# Side-chain changes in a minibinder against a small secreted protein from Thermomonospora

A lone tyrosine, the only aromatic residue in this small secreted protein from Thermomonospora, lies in a largely helical binding site lined with aliphatic side chains.

Target sequence: MRLRTTLGVLAIGGAMLTSTACLPGLTSSAEQKTACANMLRELQAIPSKVSQNLTNPTAAAQVYDDAAGTLRSEGQKAGGDVQTAAEKVANDLEDLGQTLRDAGNGNPSIPDTSKITSSGAELERACNN

Starting design, a 63-residue minibinder: MSSARELLDEAIGAFIESVGSYYIEKNKDDPEALKAAKKVFEQFKKAFEESKKRRKEEEEKKQ

In silico complex, binder last:
């Protein structure tokens, strides 16, 4: 095998992007603000997307799953407490999606809304720091 | 833009409307099942609104 494959690995190993981790306060703050804004925008879009799929539990559930994926992706960009809180909110959104699918299969249940709202408060605090 | 907590309350509200709409439509041709579905949906909606109200009161005490 030629050096071309090794160069591909070195390019990925250009985790010189870890040098972004060496500028945590300034760059991290700007990345955090952008990630938080994107997450809130995604959350804000959920009701309209769900209302486009009323009476279709699988499609409505996918709206929550897609939002969870976005929150995880944005949380990873922000890191720190924002990432931790975004993971919790994403898990809660996926739980709502699964609860919707279960309801569509004849197994309705009541989600723990206090837990979900608490995760949202954690995200709010993390984004405001 | 609203806070993350407020936006999640709206997302939960959308969830409640989706489940309620689904079961009301599924049972539209069975009067007893429809009546039961509407009752369960209204109880869930009421419980969530009361939970939001309690949380808002708790926040005001801390502020």
């Amino acid at each position: 095998m030629r050096l071309r494959t090794t160069l591909g690995v070195l390019a990925i190993g250009g985790a010189m992007l870890t040098s972004t981790a060496c500028l945590p306060g300034l760059t991290s703050s700007a990345e955090q603000k952008t990630a938080c804004a994107n997450m809130l925008r995604e959350l804000q879009a959920i009701p309209s997307k769900v209302s486009q799929n009323l009476t279709n539990p699988t499609a409505a559930a996918q709206v929550y799953d897609d939002a969870a994926g976005t929150l995880r992706s944005e949380g990873q960009k922000a890191g720190g407490d924002v990432q931790t809180a975004a993971e919790k909110v994403a898990n809660d959104l996926e739980d709502l999606g699964q609860t919707l699918r279960d309801a569509g299969n004849g197994n309705p249940s009541i989600p723990d809304t206090s837990k979900i709202t608490s995760s949202g408060a954690e995200l709010e605090r993390a984004c405001n720091n | 833009m609203s806070s993350a907590r407020e936006l999640l309350d709206e997302a939960i509200g959308a969830f409640i409307e989706s489940v309620g709409s689904y079961y009301i439509e599924k049972n539209k041709d069975d009067p007893e099942a429809l009546k039961a579905a509407k009752k369960v949906f209204e109880q869930f909606k009421k419980a969530f609104e009361e939970s939001k109200k309690r949380r808002k009161e708790e926040e005001e005490k801390k502020q």

All structures and binding effects described here are predicted by computation; none is measured. Each trial applies the binder changes in its heading to the running best. Binder positions 1 to 3 form a loop, positions 4 to 26 lie in the first helix, and positions 44 to 59 lie in the second.

## Trial 1: Leu7 to Ser, Ile12 to Ser, Phe15 to Ala, Ser21 to Tyr

Leu7 rests against target Leu40, Leu43 and Gln44, and Phe15 sits among target Leu96, Thr99, Leu100 and Pro111. Ile12 touches target Thr113 and Ile116, and Ser21 meets target Leu54.

Predicted binding is weaker. Ser7 keeps only target Leu43, and Ala15, though touching target Tyr64, reaches none of the ring's former partners. Lost hydrophobic burial is the likely cause.

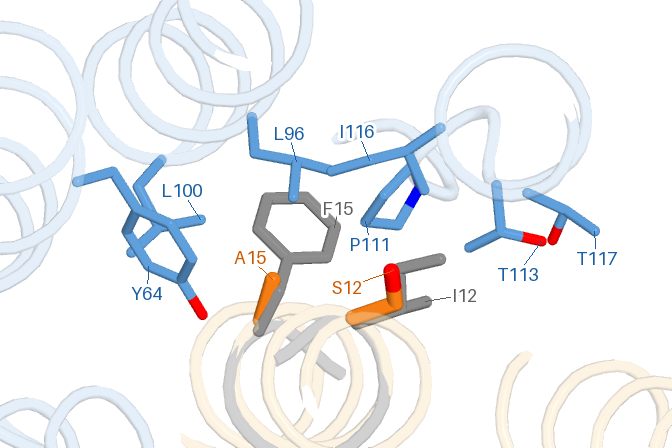
Phe15 to Ala and Ile12 to Ser near target Tyr64, Leu96 and Thr113, with old side chains gray, new ones orange and target residues blue. Each close-up shows one of several predicted models, with close polar atoms joined by dashes; the text follows the consensus of the predictions, so the two can differ.

## Trial 2: Asp9 to Asn, Ala14 to Glu, Tyr23 to Trp, Arg55 to Gln

Binder Asp9 and Arg55 hydrogen-bond to target Thr117, Ala14 faces target Pro47 and Val50, and Tyr23 bonds to the backbone of target Ala103.

Predicted affinity falls sharply, and the binder cannot be placed reliably. A carboxylate against nonpolar proline and valine is one possible reason.

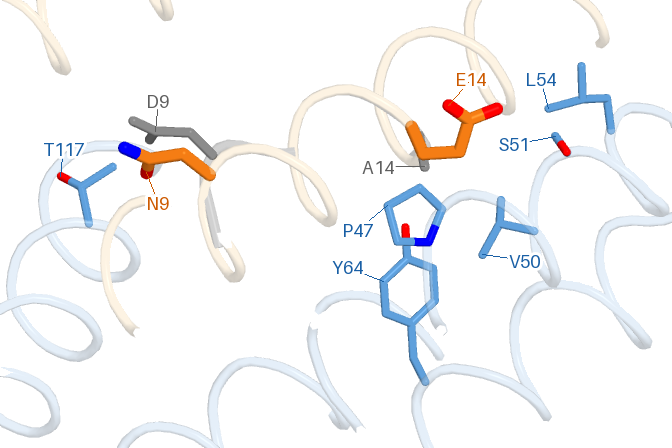
Ala14 to Glu and Asp9 to Asn, with target Pro47, Val50 and Thr117.

## Trial 3: Met1 to Val, Ala4 to Leu, Leu7 to Arg, Glu10 to Ala

Met1 and Leu7 share target Leu40, Ala4 touches target Leu123 and Glu124, and Glu10 grazes target Pro47.

The set is predicted to be highly damaging. Val1 has no stable partner, while Leu4 reaches target Leu40 and Cys127. Arg7 keeps leucine's neighbours but brings a charge beside the target's leucines, which may outweigh any added packing.

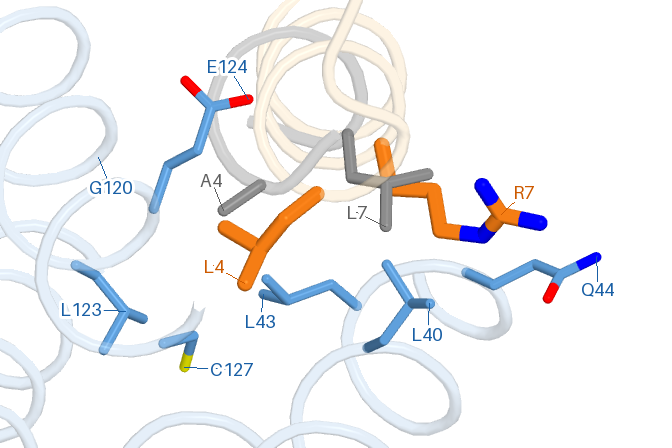
Ala4 to Leu and Leu7 to Arg, with target Leu40, Leu43 and Cys127.

## Trial 4: Leu7 to Asp, Glu10 to Asp, Ala14 to Ile, Val19 to Thr

Leu7 covers target Leu40 and Leu43, and Ala14 abuts target Pro47 and Val50. Glu10 and Val19 make only glancing contact.

Predicted binding is much weaker, with no dependable model of the complex. Aspartate on a hydrophobic patch and crowding by Ile14 are both plausible causes.

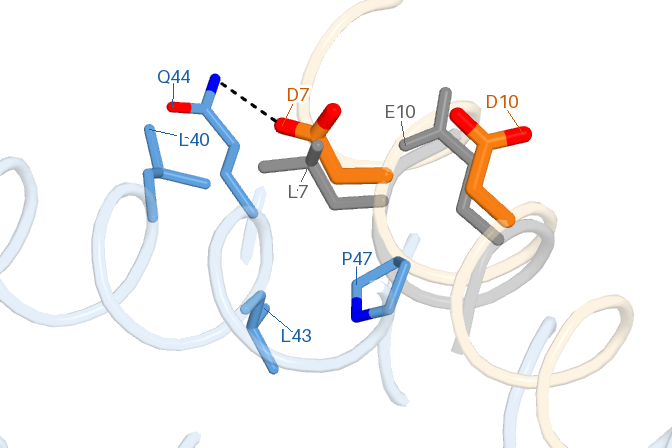
Leu7 to Asp and Glu10 to Asp, with target Leu40, Leu43 and Pro47.

## Trial 5: Ala4 to Ser, Leu7 to Phe, Ala14 to Glu, Phe15 to Tyr

All four original residues have nonpolar partners, including target Leu123, Leu43, Val50 and Leu96, respectively.

The changes are predicted to weaken binding greatly. Ser4 trades packing for hydrogen bonds to the target backbone, and the others keep their partners, so contacts explain little. Burying polar groups may be costly.

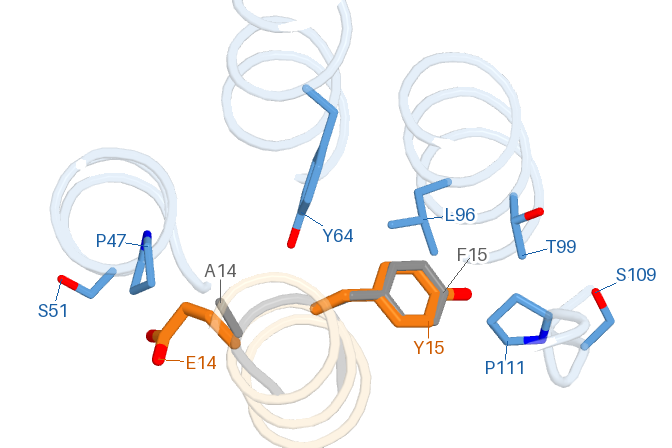
Phe15 to Tyr and Ala14 to Glu, with target Pro47, Tyr64 and Leu96.

## Trial 6: Ser2 to Pro, Ser18 to Ala, Val19 to Ile, Phe44 to Arg

Ser2 skims target Leu40, while Ser18 and Val19 just reach target Leu100. Binder Phe44 lies on target Ile110 and Pro111.

Predicted affinity rises, and all four changes enter the running best. Ile19 reaches target Ala103 and Phe15 adds packing against target Tyr64, although Arg44 makes little contact. The larger Ile19 and helix-favoring Ala18 may help, but neither is tested alone.

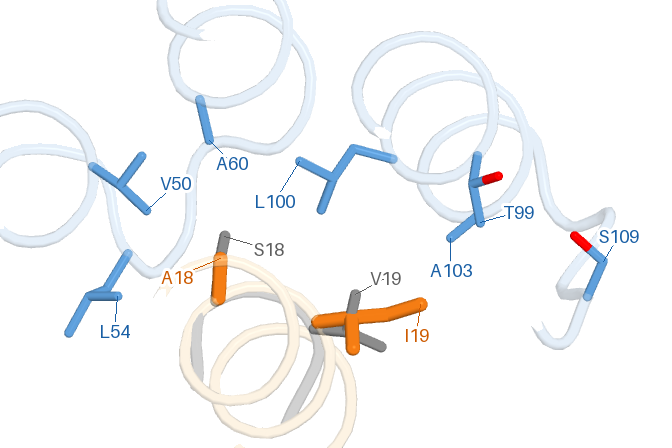
Ser18 to Ala and Val19 to Ile, with target Val50, Leu100 and Ala103.

## Trial 7: Ser3 to Arg, Ser21 to Ile, Tyr22 to Phe

Ser3 touches target Glu124, and Ser21 target Leu54. Tyr22 leans on target Pro57 and hydrogen-bonds to the backbone of target Gly104.

Predicted affinity falls. Phe22 finds further nonpolar partners but lacks the bonding hydroxyl, and Tyr23 also loses its bond to target Ala103. These bonds may help secure this end of the helix.

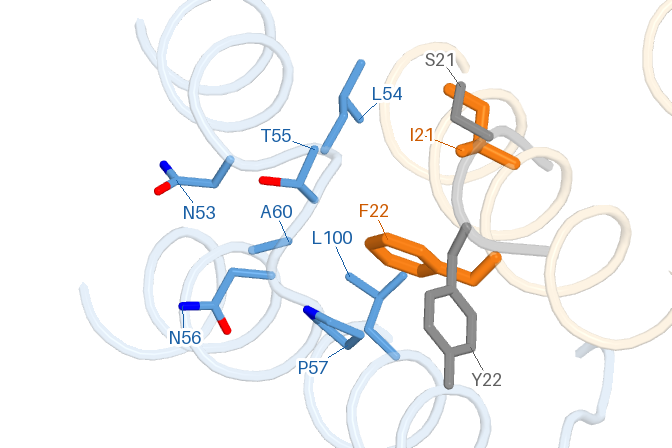
Tyr22 to Phe and Ser21 to Ile, with target Leu54, Pro57 and Leu100.

## Trial 8: Leu7 to Met, Glu17 to Lys, Phe48 to Tyr

Leu7 contacts target Leu40, Leu43 and Gln44, Glu17 brushes target Leu54, and binder Phe48 rests on target Thr113.

The result is far weaker predicted binding. Met7 loses target Leu40, and binder Ile19, Ser21 and Tyr23 also lose contacts. The helix may sit less well, though the responsible change is unclear.

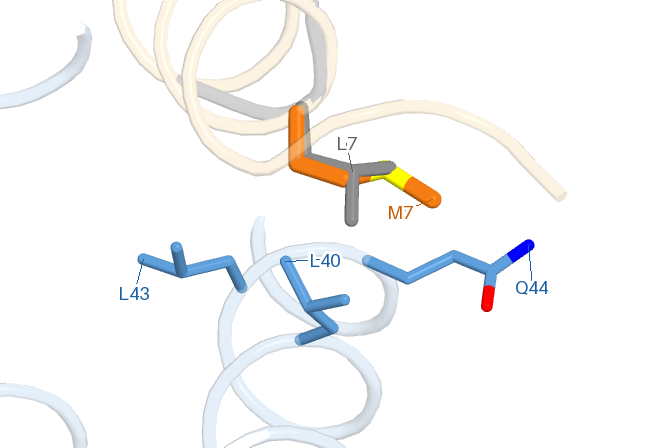
Leu7 to Met, with target Leu40, Leu43 and Gln44.

## Trial 9: Glu10 to Gly, Tyr22 to Phe, Tyr23 to Met

Glu10 is peripheral, whereas Tyr22 and Tyr23 hydrogen-bond to the target backbone at Gly104 and Ala103.

This combination is predicted to be damaging. Both bonds disappear, and Met23 finds no lasting contact. These losses probably contribute, and glycine may also loosen the helix.

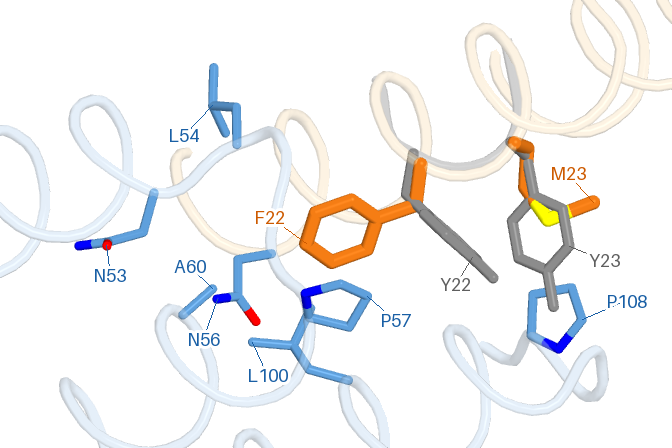
Tyr22 to Phe and Tyr23 to Met, with target Leu54, Pro57 and Pro108.

## Trial 10: Ser3 to Tyr, Glu25 to Pro, Arg55 to Glu

The original binder residues touch target Glu124, Thr55 and Thr117, respectively.

Predicted affinity drops steeply, and no credible bound arrangement emerges. Proline lacks a backbone amide hydrogen and may disrupt the first helix.

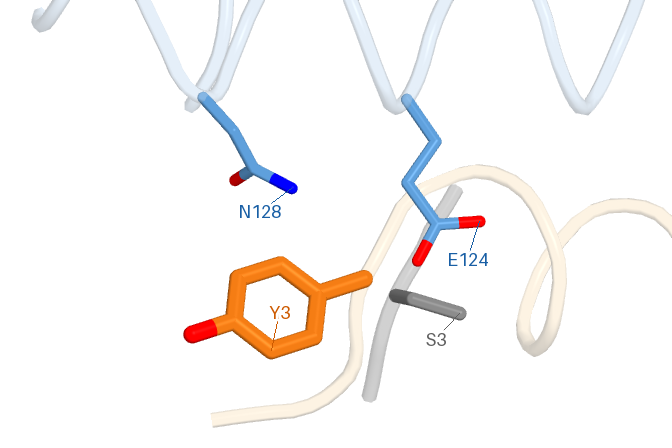
Ser3 to Tyr, with target Glu124 and Asn128.

## Trial 11: Arg5 to His, Ala11 to Val, Arg44 to Leu, Phe48 to Tyr

Arg5 forms a salt bridge with target Glu124. Ala11 touches target Ile46 and shares a backbone hydrogen bond with target Tyr64. Binder Arg44 grazes target Ile110, and Phe48 meets target Thr113.

Binding is predicted to weaken, even though Val11 and Leu44 gain contacts. His5 replaces the salt bridge with a hydrogen bond, and Tyr48 largely loses its packing. Valine may also crowd the space beside target Tyr64.

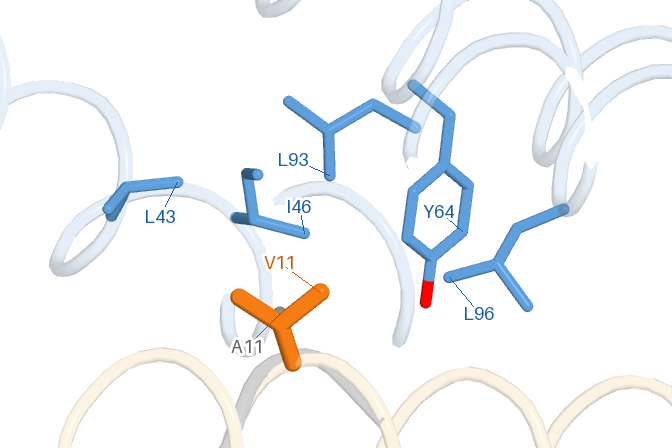
Ala11 to Val, with target Leu43, Ile46 and Tyr64.

## Trial 12: Ala11 to Phe, Ile12 to Leu, Glu25 to Phe

Ala11 sits by target Ile46 and Tyr64, Ile12 by target Thr113 and Ile116, and Glu25 by target Thr55.

Predicted binding is far weaker, and the binder's position becomes uncertain. A phenyl ring at position 11 probably cannot fit where a methyl group does.

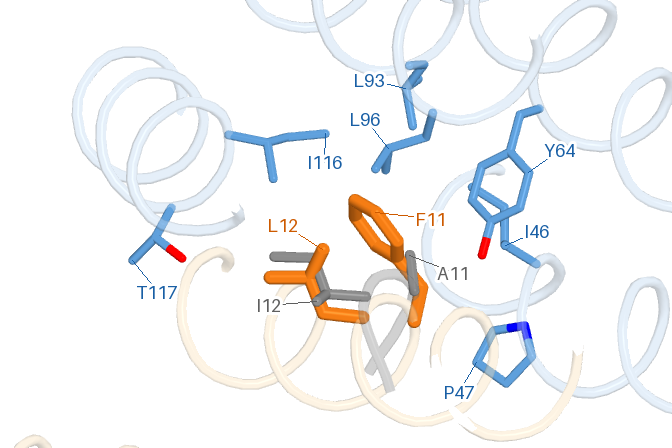
Ala11 to Phe and Ile12 to Leu, with target Ile46, Tyr64 and Ile116.

## Trial 13: Ala14 to Gly, Phe15 to Leu, Ala18 to Ser

Ala14 meets target Pro47 and Val50, Phe15 occupies the pocket around target Tyr64 and Leu96, and Ala18 lightly contacts target Leu100.

The changes are predicted to be tolerated, with no clear gain, and are not kept. Leu15 retains every partner of the ring, suggesting that a large aliphatic residue can serve here. Gly14 loses packing while Ser18 gains some.

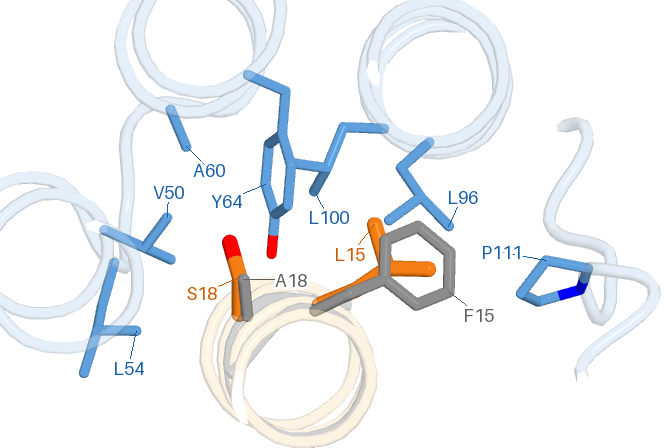
Phe15 to Leu and Ala18 to Ser, with target Tyr64, Leu96 and Leu100.

## Trial 14: Arg5 to Asp, Leu7 to Met, Tyr23 to Met, Phe48 to Tyr

Arg5 pairs with target Glu124, and Leu7 covers target Leu40 and Leu43. Tyr23 engages target Ala103 and Pro108, and binder Phe48 touches target Thr113.

A large fall in predicted affinity follows. Met7 keeps its neighbours, but the salt bridge and Tyr23's contacts vanish, and Tyr48 scarcely reaches the target. The losses probably add up, and Asp5 may repel target Glu124.

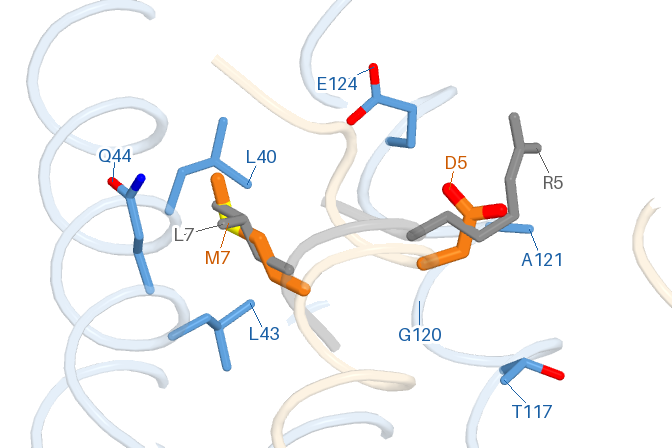
Leu7 to Met and Arg5 to Asp, with target Leu40, Leu43 and Glu124.

## Trial 15: Ala14 to Arg, Tyr22 to Leu, Lys26 to Arg

Ala14 faces target Pro47 and Val50, Tyr22 bonds to target Gly104, and Lys26 skims target Gly106.

The set is predicted to weaken binding severely. Arg14 hydrogen-bonds to target Ser51 and Arg26 to the target backbone, but the bonds from binder positions 22 and 23 are lost, along with packing by Ile19 and Ser21. Bulk at position 14 may displace the helix.

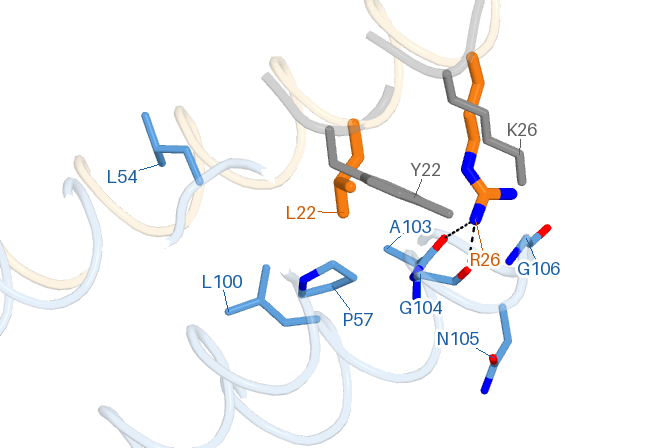
Tyr22 to Leu and Lys26 to Arg, with target Pro57, Ala103 and Gly104.

## Trial 16: Met1 to Leu, Leu8 to Ile, Ile12 to Thr

Met1 touches target Leu40, Leu8 reaches target Leu43 and Val89, and Ile12 lies on target Thr113 and Ile116.

Predicted affinity is essentially unchanged, and the running best stands. Thr12 gives up target Ile116 while Ile8 picks it up, which may compensate. Tyr23 loses its hydrogen bond, so that bond appears dispensable here.

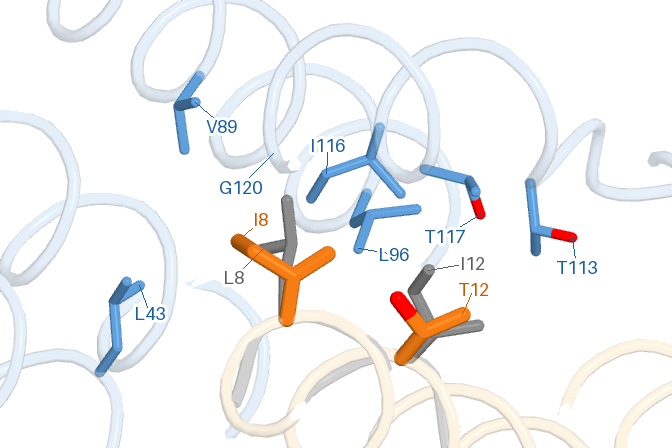
Leu8 to Ile and Ile12 to Thr, with target Leu43, Thr113 and Ile116.

## Trial 17: Pro2 to Leu, Leu7 to Phe, Leu8 to Phe, Phe48 to Tyr

Pro2 grazes target Leu40 and Gln44, Leu7 and Leu8 share target Leu43, and binder Phe48 contacts target Thr113.

Predicted binding becomes much weaker. Phe8 gains target Leu93, Ile116 and Gly120, yet binder Ser21, Tyr22 and Glu25 lose contacts. The added rings may tilt the helix and loosen its far end.

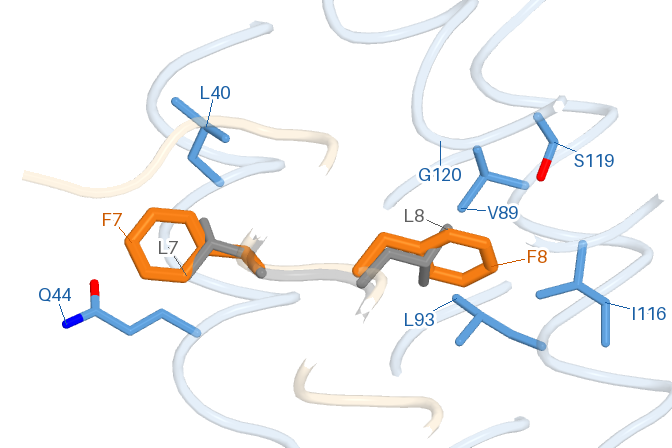
Leu8 to Phe and Leu7 to Phe, with target Leu40, Val89 and Ile116.

## Trial 18: Arg5 to Gly, Leu7 to Phe, Ala11 to Trp, Arg44 to Ile

Arg5 bridges to target Glu124, Leu7 lies on target Leu40 and Leu43, and Ala11 tucks against target Ile46. Binder Arg44 is marginal.

The changes are predicted to be severely damaging, leaving no trustworthy bound structure. A clash from Trp11 would agree with the earlier enlargements at this position.

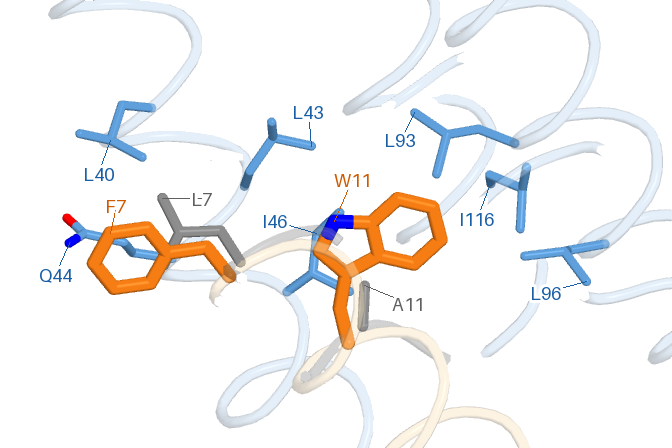
Ala11 to Trp and Leu7 to Phe, with target Leu43, Ile46 and Leu96.

## Trial 19: Ala4 to Trp, Ile12 to Ser, Ile19 to Tyr

Ala4 touches target Leu123 and Glu124, Ile12 contacts target Thr113 and Ile116, and Ile19 meets only target Ala103.

Predicted binding is far stronger, and all three changes are kept. Trp4 extends to target Leu40, Leu43 and Cys127. Tyr19 spreads over target Thr99, Leu100, Ala103 and Pro111 and hydrogen-bonds to the backbone of target Ser109. The rings probably fill unused hydrophobic space, outweighing the loss of Arg5's salt bridge and of position 12's contact with target Ile116. Their individual contributions are unresolved.

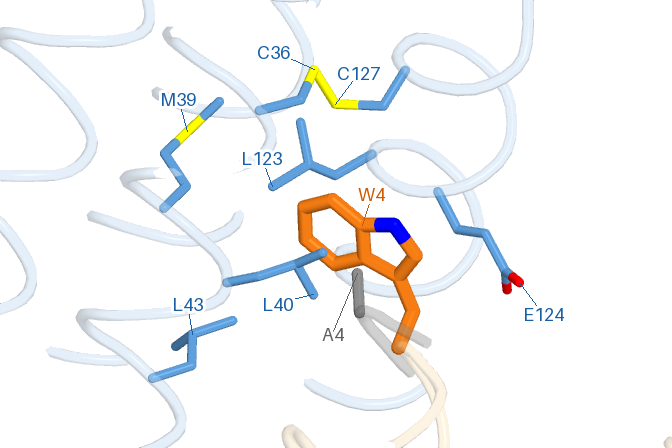
Ala4 to Trp, with target Leu40, Leu43, Leu123 and Cys127.

## The final design

The best design combines trials 6 and 19 and is predicted to bind far more strongly than the start. Its confidently modelled complex carries Ser2 to Pro, Ala4 to Trp, Ile12 to Ser, Ser18 to Ala, Val19 to Tyr and Phe44 to Arg.

Final sequence: MPSWRELLDEASGAFIEAYGSYYIEKNKDDPEALKAAKKVFEQRKKAFEESKKRRKEEEEKKQ

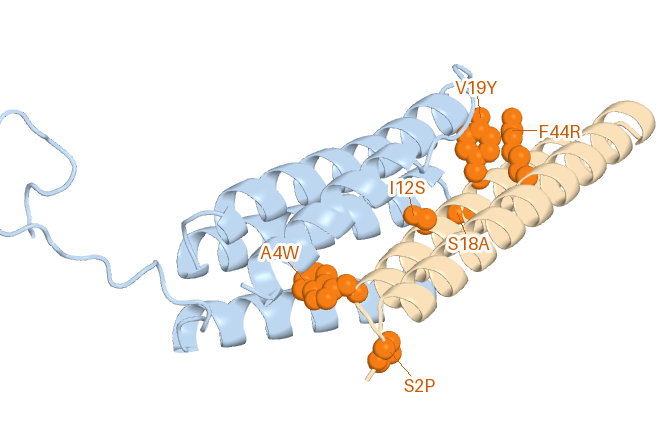
The final complex, with the target pale blue, the binder pale orange and side chains that differ from the start as orange spheres.

## What this target wants from a binder

The predictions favor an interface carried by the binder's first helix, with bulk in particular places. Trp4 suits the patch between target Leu40 and Leu123, and Tyr19 offers both packing near target Leu100 and a hydrogen bond to the adjoining loop. Between them, the preference is for leucine at binder position 7, leucine or isoleucine at 8, and phenylalanine or leucine at 15, beside target Tyr64. Small residues are favored at binder positions 11 and 14, and tyrosines at 22 and 23, which still pack against the target in the final design without their earlier hydrogen bonds. Position 12 accepts a small polar residue.

The predictions disfavor designs that replace Leu7, enlarge Ala11 or Ala14, shrink Phe15 to alanine, remove Tyr22 or Tyr23, put proline in the first helix, or carry tyrosine at binder position 48. Each of these preferences is inferred from changes made in groups. Extra contacts alone do not ensure stronger predicted binding: added bulk appears to help where the target has room for it and matching chemistry.